Scientist: The target is a bacterial HD domain-containing protein: MIPETQTQSRPLSPRFAHALTYAFHLHQHQLRKGSSVPYISHLMSVAALVLEDGGNEDAAIAALLHDAIEDQGGNATRNEIRKQFGDAVLRIVDACTESDETPKPSWKERKLRAIAQLQQAEPAIQRVILADKLHNLRCIWTDWQRQGDRVWQRFNASPADILWFYRACLDAVGDRFSSPMLIELRTLLTNLENSLDNLRGCLKSIACNVKHSEIPPSPP

The starting nanobody is: QVQLVESGGGSVQAGGSLRLSCVASGDTSNIFIYGWFRQAPGKEREGVAALSVSYGLTYYADSVKGRFTVSLDNAKNTVYLQMNSLKPEDTALYYCAAFERVGGSYTVEDAIVYWGQGTQVTVSA

Predicted starting complex, target first:
């Protein structure tokens, strides 16, 4: 019997199909933020990334369910996940769920806590969280190429803060495992960081009138 | 095509405040930066402030930093320049500009630039 913690390619059991059906039921009326794309698209993509990265069935099921507690029912959903899929799945989903404390800490404090938790997390949890980040970053990059800076309007934090958080997550994991997922995540993040730096240069150029001769004079 | 109409200029004594408005009309979907420029009599036009449409990032000329604030109301397609602690040196014709991206380019060099007519600001000693 191969230990469930080892990375290997194996056929999925009907248990995965049950999890997919459950995730669909929970999220069937939910859309991706700022779009008409069904939320299940995100969940299926994160699960696919986890499997392609060598995650086991528990991690893939957790990927399908990683937003279920936060978005769709809190403790009732948490109890159902434990009942249907077991403690190993629940442990990973819990790690993807922000605590609900009062008063709510600032955005920055919550992200610093998330980064510290990610740094200390077991590899299966790191894989799911990074797959979630990669899928979100893919969507941002694709949308940025079509919409430019308007893509950022759907977020509660500044683009610089969002990119900082993604970079900090990569740094927290470090080189603990090598995968195509991490290479792609670094590449996309670098592309977006460079785009932000270019925009800052444009703003400075305009405000400091560095290329004055290229801006037409006003008509009389 | 984008049209820009400034308003809010006027005369004020040193230390006073004014708020300029710039209403953008037409197809603004590809505007990525708004800027404020000014031109004093006998001087070349100079940049004052710039704002990114989506990020809310801003940049200011050193001469106005800490005194002027640029902002955008997307619902009204209106760019504001709040000018506080005004000095006689701020006397100028103030222009709004909109920078439209061309294709996938987000550079000032490649942008189509739209200009308003300008609004006069006069600051008395």
């Amino acid at each position: 019997m191969i230990p469930e913690t080892q990375t290997q390619s194996r056929p999925l059991s009907p248990r995965f199909a049950h999890a997919l059906t459950y995730a669909f039921h929970l999220h069937q009326h939910q859309l991706r933020k700022g779009s008409s794309v069904p939320y299940i698209s995100h969940l299926m993509s994160v699960a696919a990334l986890v499997l392609e990265d060598g995650g086991n069935e528990d991690a893939a099921i957790a990927a399908l369910l990683h937003d279920a507690i936060e978005d769709q029912g809190g403790n009732a959903t948490r109890n159902e996940i434990r009942k249907q899929f077991g403690d190993a799945v629940l442990r990973i989903v819990d790690a993807c769920t922000e605590s609900d404390e009062t008063p709510k800490p600032s955005w920055k404090e919550r992200k610093l806590r998330a980064i510290a938790q990610l740094q200390q997390a077991e590899p299966a949890i790191q894989r799911v969280i990074l797959a979630d980040k990669l899928h979100n970053l893919r969507c941002i990059w694709t949308d940025w190429q079509r919409q430019g800076d308007r893509v950022w309007q759907r977020f509660n934090a500044s683009p610089a803060d969002i990119l900082w958080f993604y970079r900090a997550c990569l740094d927290a994991v470090g080189d603990r495992f090598s995968s195509p997922m991490l290479i792609e995540l670094r590449t996309l993040l670098t592309n977006l960081e460079n785009s932000l730096d270019n925009l800052r240069g444009c703003l400075k150029s305009i405000a400091c009138n560095v290329k004055h001769s290229e801006i037409p004079p006003s008509p009389p | 095509q984008v049209q820009l109409v400034e308003s809010g200029g006027g005369s004020v004594q040193a230390g006073g405040s004014l708020r300029l408005s710039c209403v953008a009309s037409g197809d603004t979907s590809n505007i990525f930066i708004y800027g404020w420029f000014r031109q004093a009599p006998g001087k070349e036009r100079e940049g004052v402030a710039a704002l990114s449409v989506s990020y809310g990032l801003t940049y200011y000329a050193d001469s106005v930093k800490g005194r002027f604030t640029v902002s955008l109301d997307n619902a009204k397609n209106t760019v504001y320049l709040q000018m506080n602690s005004l000095k006689p040196e701020d006397t100028a014709l103030y222009y709004c500009a909109a920078f439209e991206r061309v294709g996938g380019s987000y550079t000032v060099e490649d942008a189509i630039v739209y200009w308003g007519q300008g609004t006069q600001v006069t600051v008395s000693a």

Where do they meet?

Colleague: Mostly along target helices. Numbering each chain sequentially, without an antibody scheme, binder I33, A50, S52, Y59 and V108 cover a hydrophobic strip formed by target L199, C202, L203 and I206. Binder S54 and Y55, in CDR2, reach target D149, R150 and W152. All structures and binding effects here are computed, not measured.

Scientist: How does binding shift, if at all, with S54M?

Colleague: It shifts downward in the prediction. Serine hydrogen-bonds to the backbone of target D149 and R150. Methionine lacks that hydroxyl, but the variant cannot be placed reliably, so the cause is uncertain. The start remains the parent sequence.

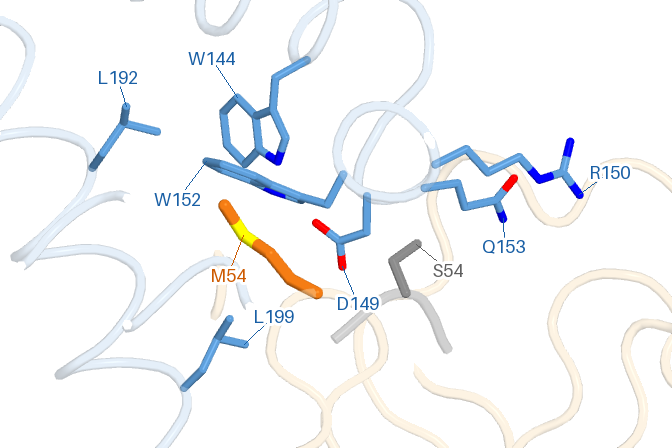
S54M beside target D149, R150 and W152, with the old side chain gray, the new one orange and target residues blue. Here and below, any dashes link polar atoms that lie close in one sampled model; a bond that most other predictions lack is treated as absent in the text.

Scientist: Is N30G with T58K likely to hurt the interaction?

Colleague: No, it is predicted to stay about the same. Binder N30 in CDR1 only grazes target R150, as T58 in CDR2 does target L203, and neither replacement holds a contact. There seems little to lose here. Neither edit is kept.

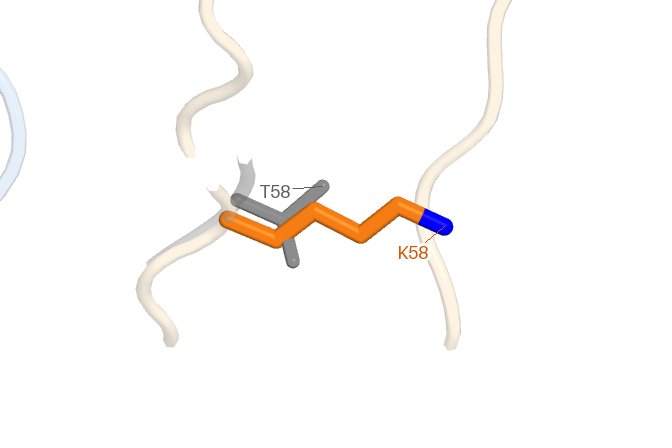
T58K, with no target residue close enough to draw.

Scientist: Summarise the consequence of Y55K with L57K.

Colleague: Reduced predicted binding. Binder Y55 hydrogen-bonds to target W152 and lies against P159, L196 and L199, while binder L57 skims target R200. Lysines plausibly put charge into a greasy pocket and beside an arginine, though no dependable pose emerges. Both are dropped.

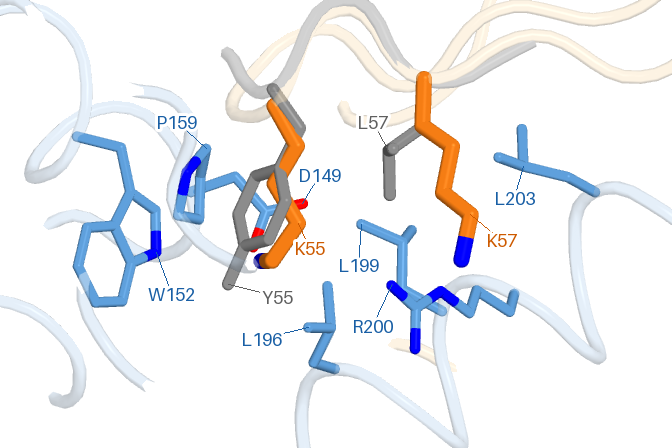
Y55K and L57K, laid onto the earlier pose, near target W152, L196, L199 and R200.

Scientist: Identify the impact of I33E with Y55W.

Colleague: Predicted binding strength decreases. Binder I33, in CDR1, touches the whole hydrophobic strip, where burying a carboxylate should be costly. Tryptophan also enlarges the ring facing target P159, however, and the pose is uncertain, so this variant cannot assign blame. The parent sequence stands.

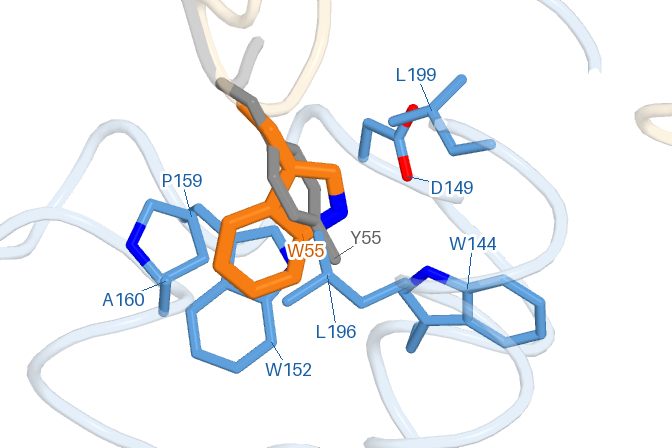
Y55W, laid onto the earlier pose, near target W152, P159 and L199.

Scientist: Which way does binding shift with L57E and V108L?

Colleague: Upward, as modelled. A marginal leucine becomes a glutamate that forms a salt bridge with target R200. In CDR3, L108 covers target C202 and I206 as valine does, with more bulk. Either could help, and both enter the parent sequence.

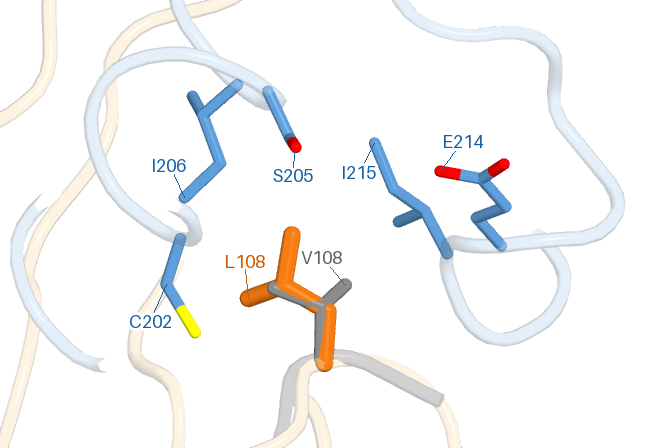
V108L beside target C202, S205 and I206.

Scientist: Would S52A with Y55W hurt?

Colleague: No, it is predicted to help. Binder A52 still touches target L199 and L203, now without a hydroxyl beside those leucines. Binder W55 keeps target P159, L196 and L199, trading W152 for S158. Both plausibly suit the nonpolar surface, and both are kept. That makes I33E the likelier culprit earlier.

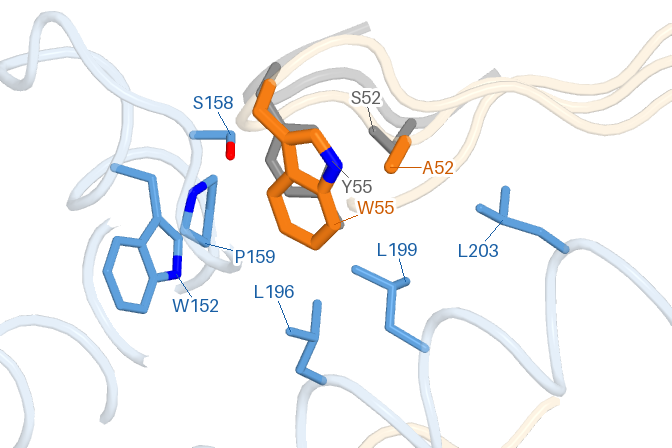
Y55W and S52A among target W152, P159, L196, L199 and L203.

Scientist: What is the consequence of I31T, S54Y and T107S together?

Colleague: Enhanced binding, by prediction. Binder S54 touches target D149 and W152, whereas tyrosine spans D149, R150 and Q153. Neighbouring binder W55 gains target W152 and L163, while binder E57 moves its packing from target R200 and L203 to L196. Binder 31 has no stable contact and 107 only brushes target C202, so tyrosine is the likeliest contributor, though not isolated. All three carry forward.

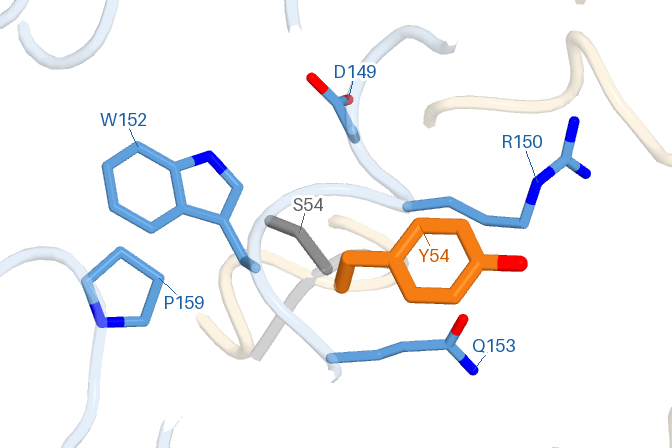
S54Y beside target D149, R150 and Q153.

Scientist: How do A50S and Y54E affect binding strength?

Colleague: It is expected to decrease. In CDR2, S50 adds a hydrogen bond to the backbone of target L203, and binder E54 adds one to target Q153. Those may not repay a hydroxyl on the hydrophobic strip, or an acid replacing a ring beside target D149. Neither is kept.

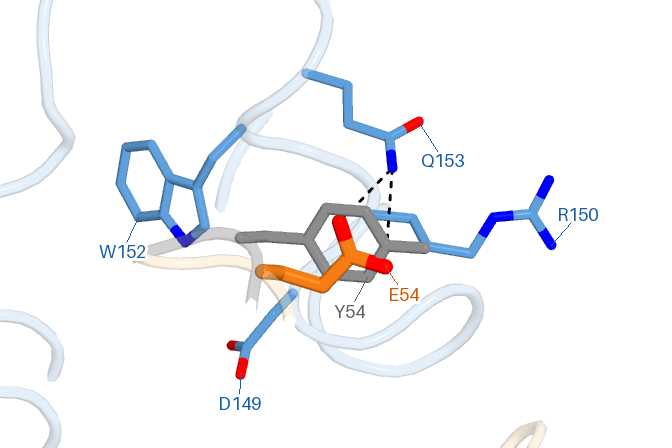
Y54E beside target D149, R150 and Q153.

Scientist: Does binding shift with V53P?

Colleague: The predicted shift is upward. Neither residue at this CDR2 position holds a target contact, although binder E57 regains its packing against target R200. Proline may steady the loop carrying Y54 and W55, but direct contacts don't explain the gain. It joins the parent sequence.

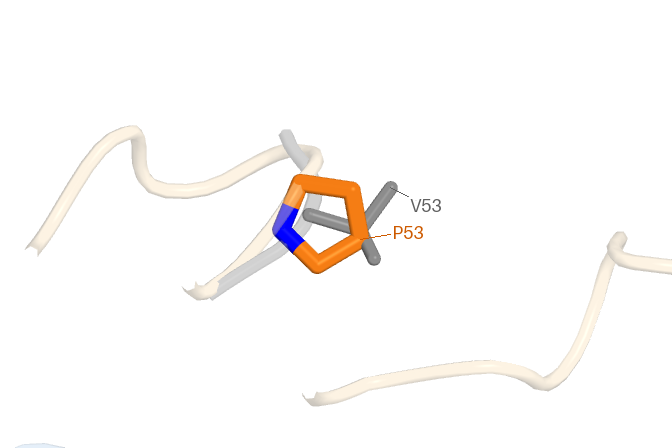
V53P, with no target residue near enough to show.

Scientist: Is E109Y likely to weaken the interaction?

Colleague: No, the modelled interaction stays about the same. This CDR3 residue swaps a glancing contact with target E214 for one with P216, suggesting a peripheral position. The parent sequence keeps E109.

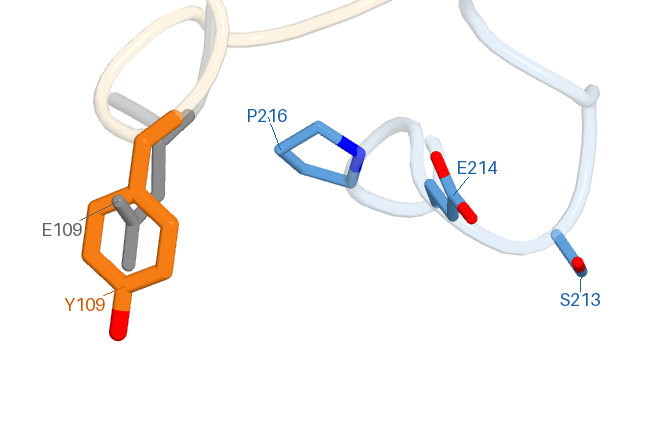
E109Y near target S213, E214 and P216.

Scientist: Summarise the variant with L51S, E57N and L108V.

Colleague: Reduced binding is predicted. Asparagine gives up the salt bridge to target R200, a plausible cause. But binder 108 also shrinks against target C202 and I206, and binder 51 turns polar while still only grazing target L203. The effects cannot be separated, and none of the edits is kept.

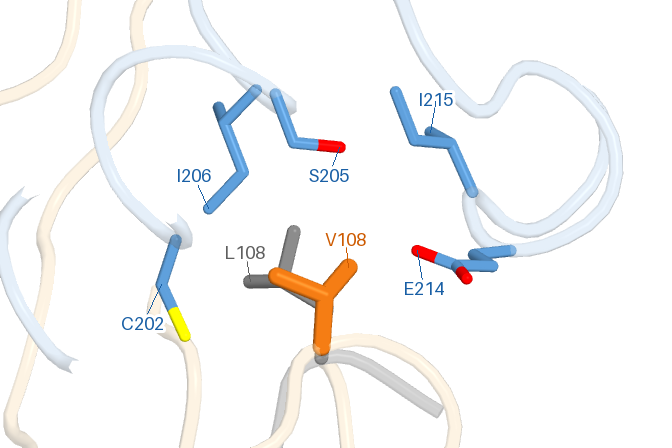
L108V near target C202, I206 and E214.

Scientist: Identify the impact of Y54H with S107T.

Colleague: Computed binding strength is essentially unaffected. Histidine still covers target D149, R150 and Q153, and hydrogen-bonds to Q153, suggesting another flat ring can serve. Binder 107 remains at the fringe of target C202. The parent sequence is unchanged.

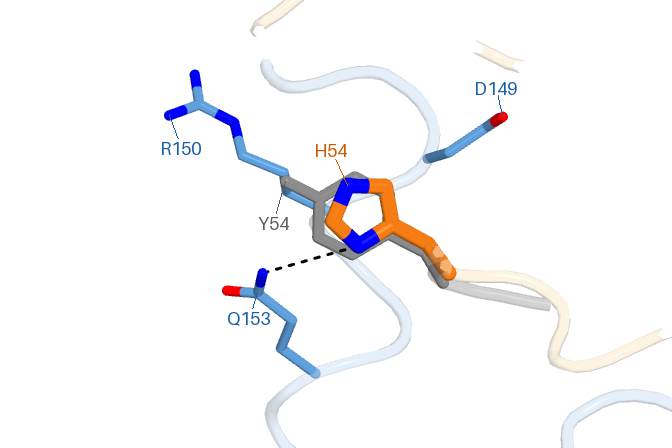
Y54H beside target D149, R150 and Q153.

Scientist: How does binding shift with Y54Q?

Colleague: Sharply downward, in the prediction. Glutamine hydrogen-bonds to target Q153 as histidine does, but no longer rests against R150, and binder W55 loses target D149. The hydrogen bond apparently cannot replace a ring's packing. Tyrosine stays.

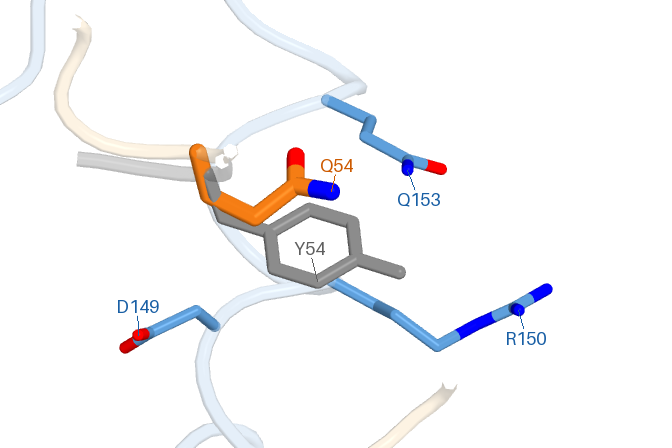
Y54Q beside target D149, R150 and Q153.

Scientist: Would A50W, Y59L and E109L together hurt?

Colleague: Yes, they are predicted to. Binder W50 reaches target A207 but leaves L203. In CDR2, Y59 spans target L203, K204, A207 and C208, whereas leucine retains only L203. Binder L109 makes no lasting contact. Poorer coverage of the helix is a reasonable explanation, and the variant is dropped.

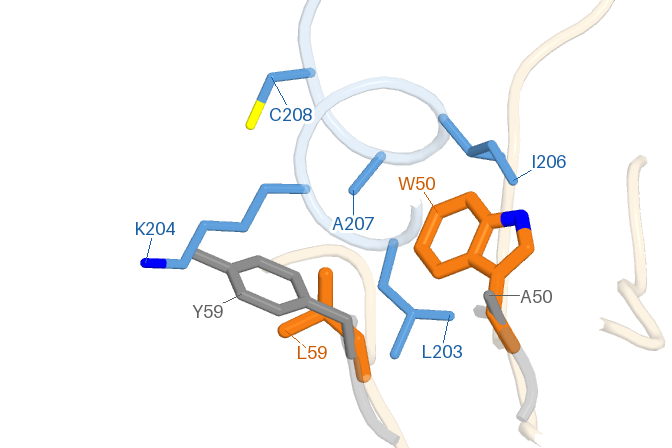
Y59L and A50W along target L203, K204, I206, A207 and C208.

Scientist: What is the binding consequence of Y54R?

Colleague: Greatly reduced predicted binding. Arginine keeps target D149 and Q153 but replaces packing against R150 with a nearby like charge. Binder W55 and E57 also lose packing against target D149 and R200, respectively. Repulsion may contribute, though neutral glutamine also fares badly, pointing to the missing ring. The edit is discarded.

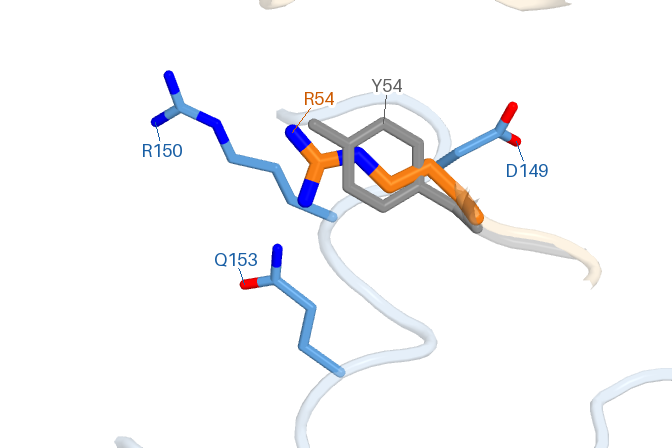
Y54R beside target D149, R150 and Q153.

Scientist: Which design comes out best overall?

Colleague: The one carrying I31T, S52A, V53P, S54Y, Y55W, L57E, T107S and V108L: QVQLVESGGGSVQAGGSLRLSCVASGDTSNTFIYGWFRQAPGKEREGVAALAPYWGETYYADSVKGRFTVSLDNAKNTVYLQMNSLKPEDTALYYCAAFERVGGSYSLEDAIVYWGQGTQVTVSA

Its predicted binding is far better than the start's, with a confidently modelled interface.

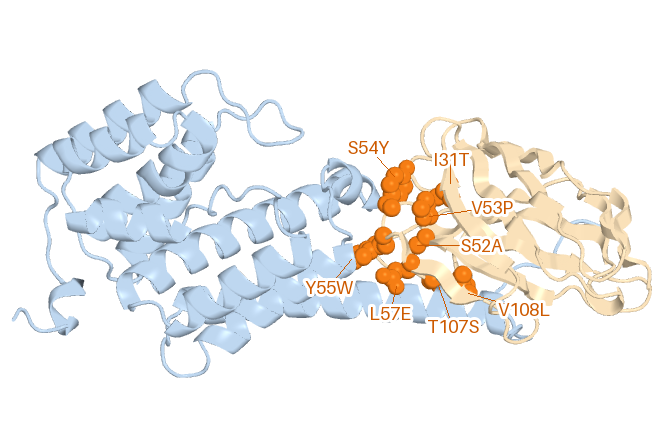
The final complex, with the target pale blue, the binder pale orange and side chains that differ from the start as orange spheres.

Scientist: What does this target want from a binder?

Colleague: The predictions favor nonpolar cover for the target strip from L199 to I206: binder I33 and L108, small alanines at 50 and 52, and a broad Y59 alongside. In CDR2 they favor proline at 53, an aromatic ring at 54 against target R150, tryptophan at 55 in the pocket around target W152 and P159, and glutamate at 57 facing target R200. Only positions 53 and 54 have support from single edits.

They disfavor methionine, glutamine or arginine at binder 54. With less certainty, they also disfavor charge at 33 or 55, serine or tryptophan at 50, a smaller residue at 59, and losing the acid at 57. An added hydrogen bond does not appear to make up for lost packing.